# Shaping an antibody against a nematode globin domain

Our target was a globin family protein from Strongyloidea, possibly just one domain of it. Its binding site was largely helical, a hydrophobic surface bordered by charged side chains.

Target sequence: MAEQEEVAKICEEYQKVADKYGLFERMFIQLFLEEEVELSVHFGLDNLKEDELRKDQRFRTHVGKFQRFLTGIMEMLSKGPDQAENIVQVLR

The binder was an antibody Fv, whose heavy and light chains I will call HC and LC.

Starting design: VH: QVQLQQPGAELVMPGASVKLSCKASGYASTLHDMHWVKQRPGEGLEWIGEINMYDAYRNDNQKFKGKATLTVDKSSSTAYMQLSSLTSEDSAVYYCAREKFSIRPPSTMEYWGQGTSVTVSS VL: DIQMTQSPSSLSASLGGKVTITCKASQDIYKALAWYQHKPGKGPRLLIHYTSTLEPGIPSRFSGSGSGRDYSFSISNLEPVDIATYYCLQNSLGFTFGAGTKLELK

Predicted structure:
Amino acid sequence: MAEQEEVAKICEEYQKVADKYGLFERMFIQLFLEEEVELSVHFGLDNLKEDELRKDQRFRTHVGKFQRFLTGIMEMLSKGPDQAENIVQVLR
Amino acid sequence: QVQLQQPGAELVMPGASVKLSCKASGYASTLHDMHWVKQRPGEGLEWIGEINMYDAYRNDNQKFKGKATLTVDKSSSTAYMQLSSLTSEDSAVYYCAREKFSIRPPSTMEYWGQGTSVTVSS
Amino acid sequence: DIQMTQSPSSLSASLGGKVTITCKASQDIYKALAWYQHKPGKGPRLLIHYTSTLEPGIPSRFSGSGSGRDYSFSISNLEPVDIATYYCLQNSLGFTFGAGTKLELK
């Protein structure tokens, strides 16, 4: 009950984000430059500054794939508890 | 376990179109990208493009623009590729393959169908 | 567009031997390179991703290495089941296969 209401609120807030790409672009910039710099090595992006990352096609491709993946998960969650079993299987 | 089902063969006339299917089985198959790959007899593998199974976002090899059109039906977990204006150059085996998203460096095509053999006759 | 030059186009080797296949990219691909095995009548099989990471269930006699534009793939202790065509694939920017290497046993 409370968990379902919390999930519904999260999905609703996510759906309100007008620029989902920009949200995840900022997130990956922070991860690559500050919090999880080893990820940038795996993409060959560890020598780029923020302005260069925003223009790099490899970076943009990954951000786009992440945004699409998470949007799909959020839509499955918004369809109710029957979808929770499908999501659990993906994560396992 | 992920399985990709493709029809075994298609025989088509020159100038016609054909729509090839790739049905993904297993849970949450709509969360990943589906790729298409061409192989002509005696030749190597050639990447055609990819489509996101959830929102139909495409990344196409420019060589196949106008020839190959990728679509999806996420309710049936089925990806499609339509080949138009068929010529003998289009006679080939066509594979679908699934890419699983990963937050680490670029994922690749992990699971493959058995391929559909397209023969453009006469 | 990233071009991939795979060498050699064919190989003949003895059981128990070792072979090496190379791929050269037209530009830096930052280790985003995979190796596939392809046998007639079946879909390709992913062996190695990210230059050197073996897929689950792939024997350790398969190996990969490289950086920048230059990449290598080796099979040691060759077995009859290794008869196949092998392809590299770059997945740094778009997707480009090498032309393939057909492996035969002497």

Numbering runs sequentially along each chain, and residues without an HC or LC label belong to the target. Every structure and binding outcome here was computed, with no experimental measurement behind it.

At the outset, HC CDR1 lay against the stretch from Phe69 to Val90, and HC CDR3 reached toward Phe43, His62 and Phe66. HC Asp33, Glu50 and Glu99 formed salt bridges with Lys65, while the LC touched the edge around His42 and Arg58. Each variant was built on the best design so far, the incumbent, and compared with it.

## 1. HC Leu31Phe

According to the prediction, the HC Leu31Phe variant bound about as well as the incumbent. In CDR1, the ring covered the same patch as leucine: Phe69, Gly72, Ile73, Met76 and Val90. Nearby, HC His32 gained a hydrogen bond to the Val90 backbone, and HC Tyr27 traded Val90 for Asn86. Extra hydrophobic bulk apparently added little, and leucine stayed.

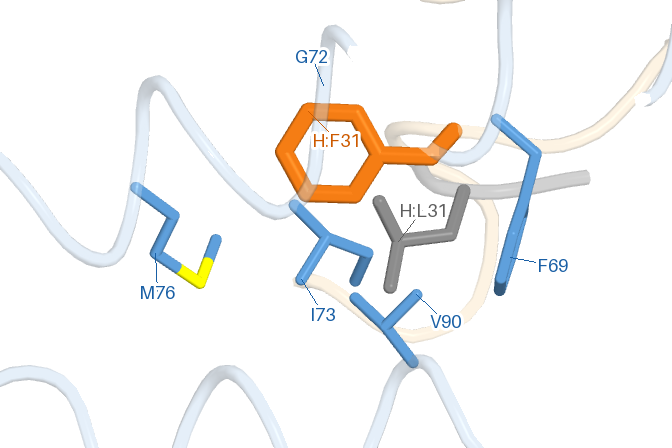
HC Leu31Phe beside Phe69, Ile73 and Met76, with the old side chain gray, the new one orange and target residues blue. Throughout, dashed lines are the polar contacts of just the one model drawn; a bond that most other predictions lack is treated as absent in the text.

## 2. HC Arg104Leu

Were HC Arg104Leu adopted, the model suggested, the target would be held about equally tightly. This CDR3 arginine had only grazed Leu39 and His42, whereas leucine settled against both and against Phe43. Elsewhere, HC Tyr27 lost Val90. The closer packing brought no clear benefit, so arginine remained.

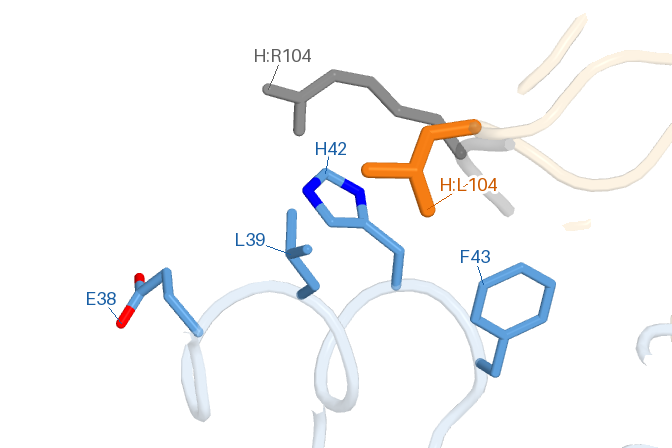
HC Arg104Leu with Leu39, His42 and Phe43.

## 3. HC Pro105Gly

HC Pro105Gly left the antibody a stronger predicted binder. Proline had brushed Phe43, and glycine made only glancing contact with His42, Phe43 and His62, while HC Tyr54 lost Gly72. These contacts hardly explained the gain. Perhaps removing proline's backbone constraint let CDR3 sit more comfortably. This variant became the incumbent.

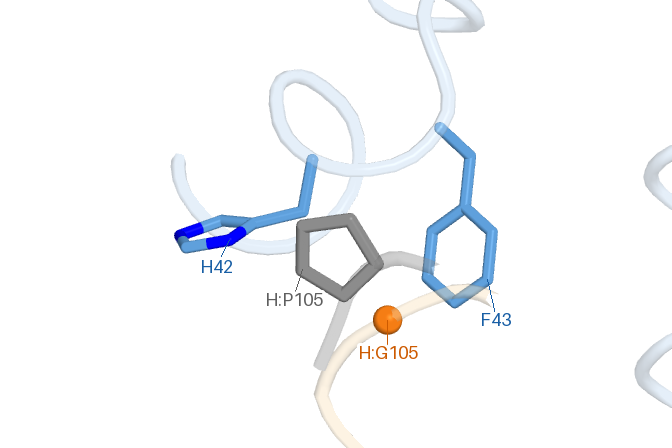
HC Pro105Gly near His42 and Phe43.

## 4. HC Ala28Pro, Thr30Ile and Ile103Phe

Together, HC Ala28Pro, Thr30Ile and Ile103Phe were expected to raise affinity. In CDR1, proline rested on Met76 and Val90, where alanine had skimmed Asn86 and Val90. Isoleucine reached Gly72, Glu75 and Met76, where threonine had made no lasting contact.

In CDR3, phenylalanine kept isoleucine's Phe66 contact and backbone hydrogen bond to His62, and extended to Phe28 and Leu39. Wider coverage of nonpolar surface probably helped, though we could not credit any one substitution. All three were carried forward.

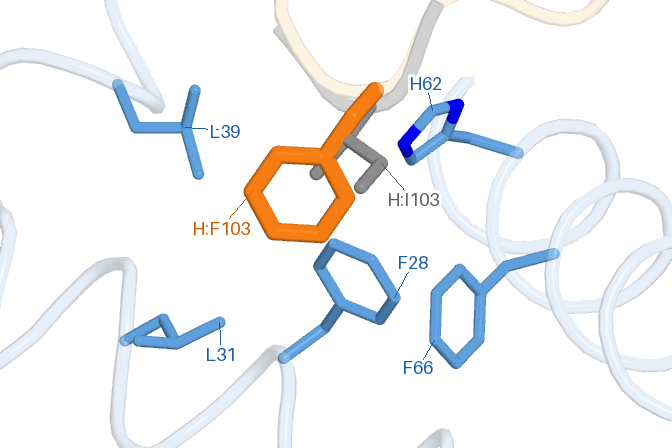
HC Ile103Phe among Phe28, Leu39, His62 and Phe66.

## 5. HC His32Tyr

Following HC His32Tyr, predicted binding was enhanced. Histidine had scarcely reached Val90, but the larger ring lay against it. HC Lys100 also moved onto Val90 and hydrogen-bonded to its backbone, while HC Glu99 lost its packing on Lys65 but kept the salt bridge. Tyrosine seemingly helped both loops close around Val90, and it joined the incumbent.

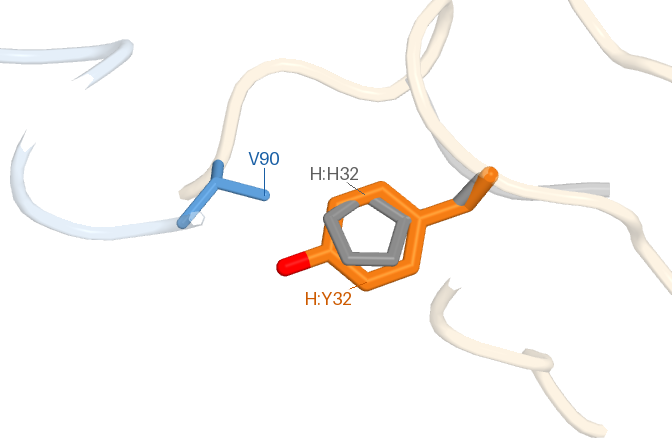
HC His32Tyr next to Val90.

## 6. HC Phe103Trp

According to the prediction, the HC Phe103Trp variant bound worse than the incumbent. Tryptophan preserved the contacts with Phe28 and Phe66 and the hydrogen bond to His62, but lost Leu39. Farther away, HC Ile30 lost Gly72 and HC Tyr54 lost Thr71. The indole may have been too bulky to sit well in this pocket, and phenylalanine stayed.

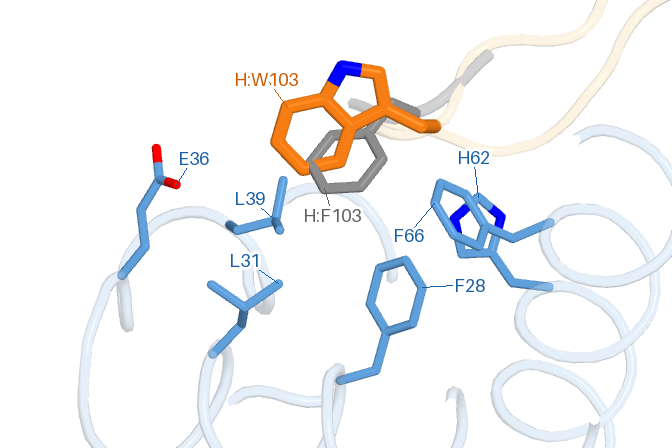
HC Phe103Trp with Phe28, Leu39, His62 and Phe66.

## 7. HC Phe103Pro, HC Arg104Leu and LC Leu93Phe

With HC Phe103Pro, HC Arg104Leu and LC Leu93Phe, the modelled hold on the target was far weaker. Proline retained Phe66 and His62 but gave up Phe28 and Leu39. HC Leu104 reproduced the contacts arginine had by then acquired, packing on Leu39 and bonding through its backbone to His42. In LC CDR3, position 93 switched from Gln57 to Arg58, and HC Lys100 lost its bond to Val90.

I suspect the underfilled pocket and stiffer loop, although proline was never tested alone. The set was dropped.

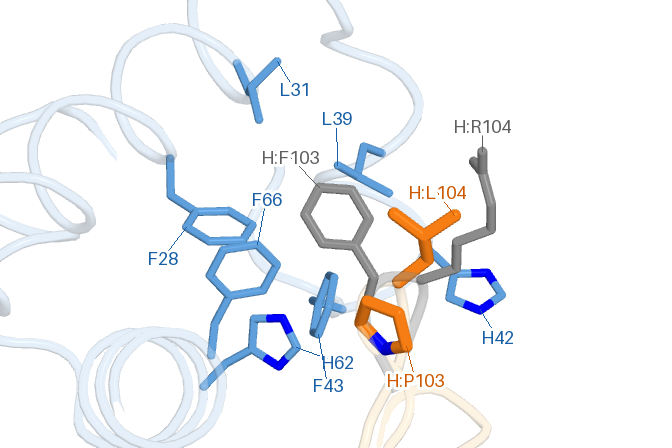
HC Phe103Pro and Arg104Leu with Phe28, Leu39, His42 and Phe66.

## 8. HC Phe101Ile

HC Phe101Ile left the antibody a weaker predicted binder. The CDR3 ring had spanned His62, Lys65, Phe66 and Phe69, whereas isoleucine reached only Phe69. Neighbors picked up contacts with Lys65 and Phe69, but HC Tyr32 slipped off Val90 and HC Lys100 lost its hydrogen bond there. A broad, flat side chain seemed to bridge this surface better than a short, branched one, so phenylalanine remained.

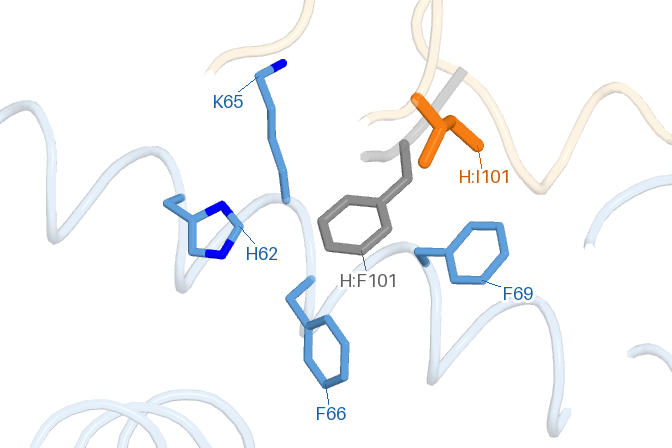
HC Phe101Ile facing His62, Lys65, Phe66 and Phe69.

## 9. LC Tyr50Phe

LC Tyr50Phe was expected to leave affinity essentially intact. Both rings at this CDR2 position leaned on His42, suggesting that the hydroxyl contributed little. The incumbent kept its tyrosine.

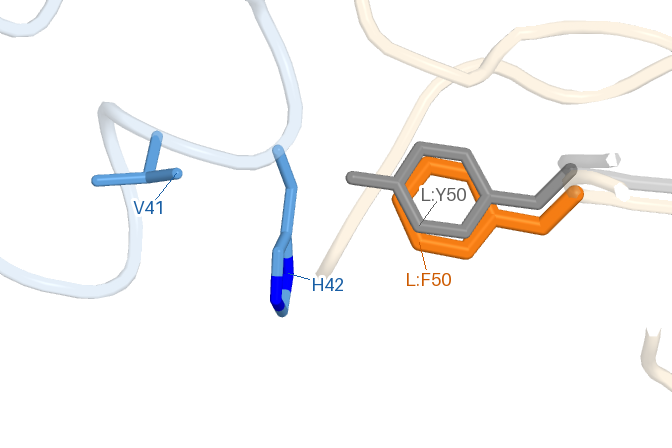
LC Tyr50Phe beside Val41 and His42.

## 10. HC Phe103Leu

Following HC Phe103Leu, predicted binding was about the same. Leucine still touched Phe28 and Phe66, although the Leu39 contact and the His62 hydrogen bond disappeared. Neither therefore looked essential, and losing Leu39 could not by itself account for tryptophan's result. A medium-sized hydrophobic group apparently sufficed, but the incumbent stood.

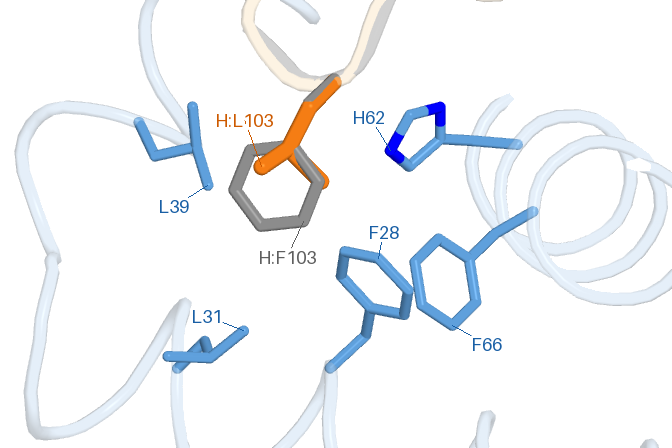
HC Phe103Leu among Phe28, Leu39, His62 and Phe66.

## 11. HC Tyr57His

According to the prediction, the HC Tyr57His variant bound much like the incumbent. In CDR2, histidine lay against Arg68 just as tyrosine had. Flat rings can pack along arginine, and either seemed adequate here. Tyrosine stayed.

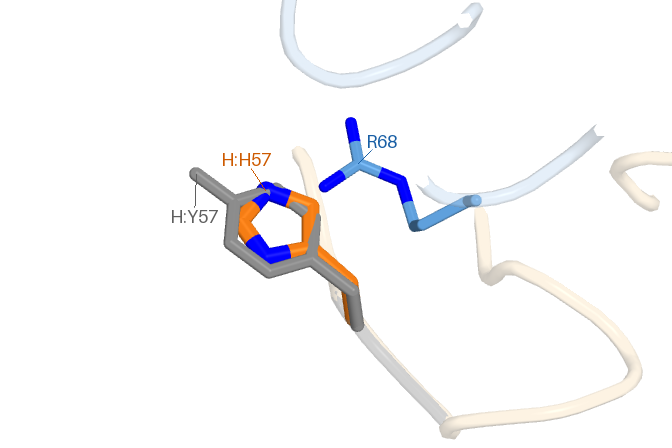
HC Tyr57His against Arg68.

## 12. HC Tyr57Ile, HC Lys100Glu and LC Tyr30Arg

Had HC Tyr57Ile, HC Lys100Glu and LC Tyr30Arg been adopted, the predicted grip would have been weaker. Isoleucine let go of Arg68. Glutamate barely reached Val90 and, unlike lysine, could not donate a side-chain hydrogen bond to its backbone. In LC CDR1, arginine touched Gly44 and bonded to its backbone, but abandoned tyrosine's packing on Phe43 and Arg58.

New LC hydrogen bonds to Arg58 and His42 apparently did not compensate. With the blame impossible to divide, none of these substitutions went forward.

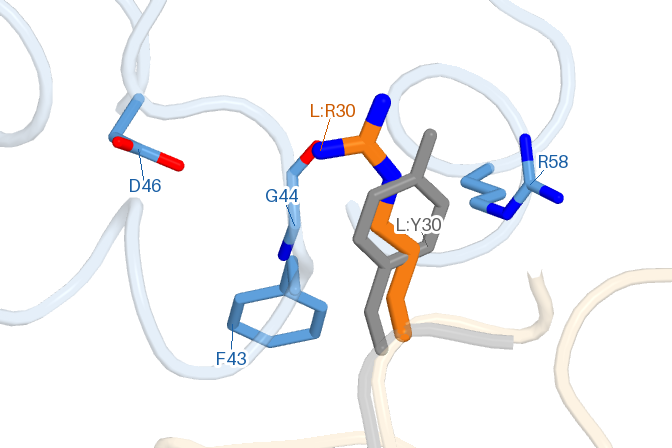
LC Tyr30Arg near Phe43, Gly44 and Arg58.

## 13. HC Tyr54Arg

HC Tyr54Arg left the antibody an equally good binder, as far as the model could tell. Arginine took over tyrosine's CDR2 packing on Thr71 and Glu75, but formed no salt bridge of its own. The framework residue HC Lys74 gained one with Glu75, while HC Ile30 lost Gly72. With no net gain, tyrosine remained.

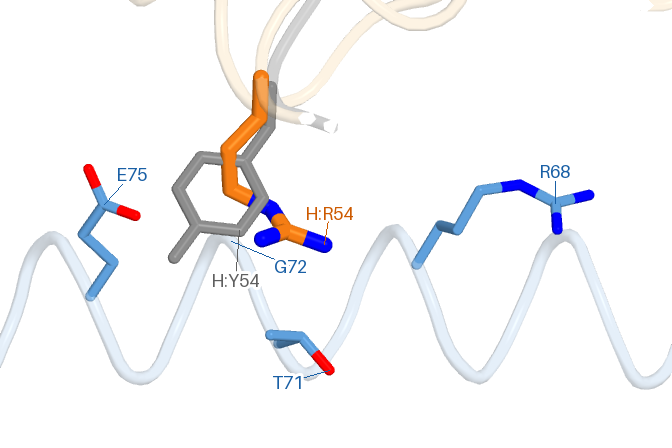
HC Tyr54Arg alongside Thr71 and Glu75.

## 14. HC Tyr57Phe, Phe101Ile and Phe103Met

Combining HC Tyr57Phe, Phe101Ile and Phe103Met was expected to lower affinity sharply. HC Phe57 stayed on Arg68, which gained a salt bridge with HC Asp55. However, isoleucine again held only Phe69, and methionine held only Phe66, losing Phe28, Leu39 and the His62 bond. HC Phe101Ile had already been unfavorable alone, and removing the second CDR3 ring plausibly deepened the loss. The incumbent stood.

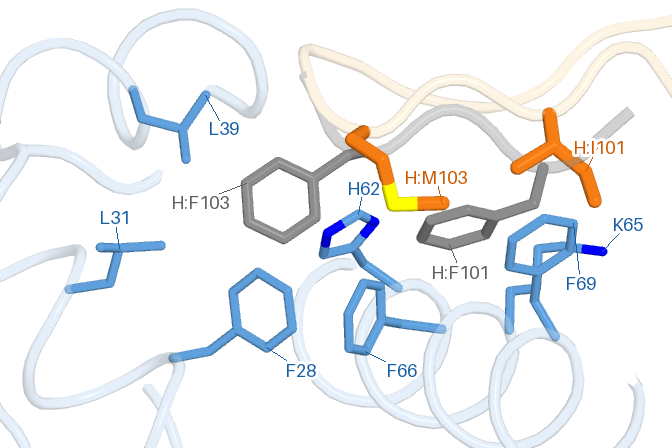
HC Phe101Ile and Phe103Met with Phe28, His62, Phe66 and Phe69.

## 15. HC Tyr57Ser, Phe101Leu and Pro106Asp

Following HC Tyr57Ser, Phe101Leu and Pro106Asp, computed binding was greatly reduced. Serine hardly reached Arg68, and leucine, like isoleucine before it, kept only Phe69. Aspartate lost proline's contact with Phe43, an unlikely partner for a carboxylate. HC Tyr32 and Lys100 also came away from Val90. These losses probably added up, and the variant was set aside.

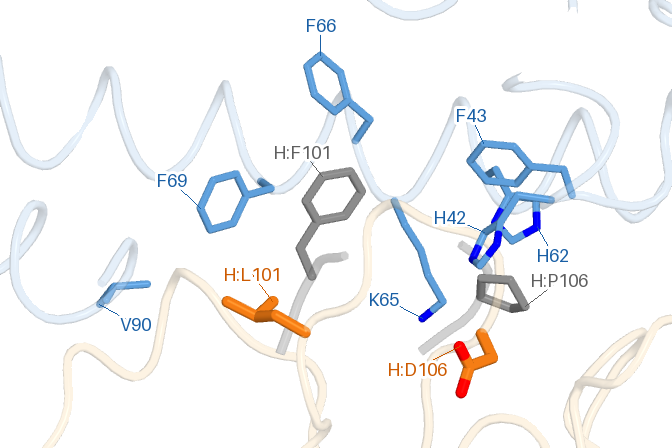
HC Phe101Leu and Pro106Asp near Phe43, His62, Phe66 and Phe69.

## 16. HC Pro28Leu, Asn52Gln and Phe103Trp

According to the prediction, the variant with HC Pro28Leu, Asn52Gln and Phe103Trp bound far worse. Leucine added Asn86 to proline's contacts, glutamine stayed on Arg68, and tryptophan this time kept all of phenylalanine's partners. Yet while HC Tyr27 gained contacts, HC Ile30 lost Gly72 and Glu75, and HC Tyr32 lost Val90.

Tryptophan's bulk and a shifted CDR1 may both have mattered, though the contacts did not fully explain so large a drop. Nothing was retained.

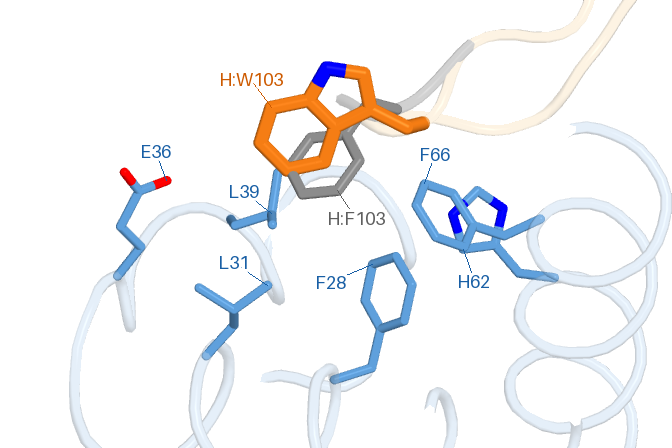
HC Phe103Trp surrounded by Phe28, Leu39, His62 and Phe66.

## 17. HC Leu31Ile, LC Ser92Val and LC Leu93Ser

With HC Leu31Ile, LC Ser92Val and LC Leu93Ser in place, the target was predicted to be held more weakly. Isoleucine covered the same patch as leucine, although neighboring HC Ile30 lost Gly72. Valine skimmed Phe43 as well as Arg58, which serine had brushed, and LC Ser93 lost leucine's contact with Gln57. Either that loss or isoleucine's different branching could have contributed. The incumbent remained.

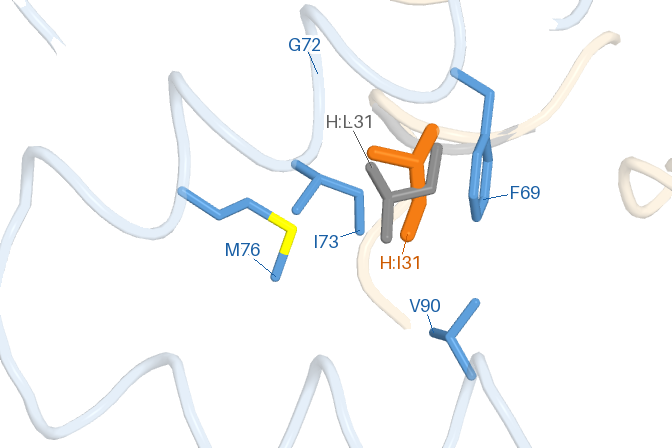
HC Leu31Ile against Phe69, Ile73, Met76 and Val90.

## What this target wanted

The best design came from variant 5 and carried HC Ala28Pro, Thr30Ile, His32Tyr, Ile103Phe and Pro105Gly. Its predicted binding was far better than the start's, with a confidently modelled interface.

Final design: VH: QVQLQQPGAELVMPGASVKLSCKASGYPSILYDMHWVKQRPGEGLEWIGEINMYDAYRNDNQKFKGKATLTVDKSSSTAYMQLSSLTSEDSAVYYCAREKFSFRGPSTMEYWGQGTSVTVSS VL: DIQMTQSPSSLSASLGGKVTITCKASQDIYKALAWYQHKPGKGPRLLIHYTSTLEPGIPSRFSGSGSGRDYSFSISNLEPVDIATYYCLQNSLGFTFGAGTKLELK

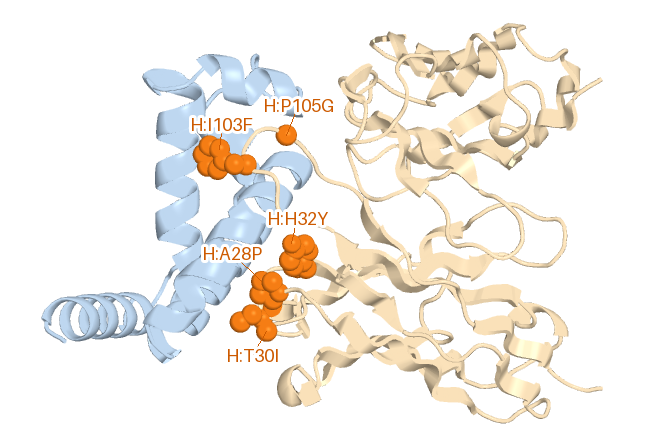
The final complex, with the target pale blue, the binder pale orange and side chains that differ from the start as orange spheres.

The predictions favored hydrophobic coverage of two neighboring regions. Around His62, Phe66 and Phe28, they preferred phenylalanine at HC 101 and phenylalanine or leucine at HC 103, with glycine at HC 105. From Phe69 to Val90, they favored leucine or phenylalanine at HC 31 and tyrosine at HC 32. HC Pro28 and Ile30 belonged to a favorable combination, and HC Lys100 supplied a hydrogen bond to Val90.

HC Asp33, Glu50 and Glu99 paired with Lys65 in the final model, though their importance went untested. The edges tolerated tyrosine or histidine at HC 57, tyrosine or arginine at HC 54, and either tyrosine or phenylalanine at LC 50.

The predictions argued against tryptophan at HC 103 and against trading the HC 101 ring for a branched aliphatic side chain. Less directly, they disfavored combinations that gave up packing on Phe43, Gln57 or Arg68.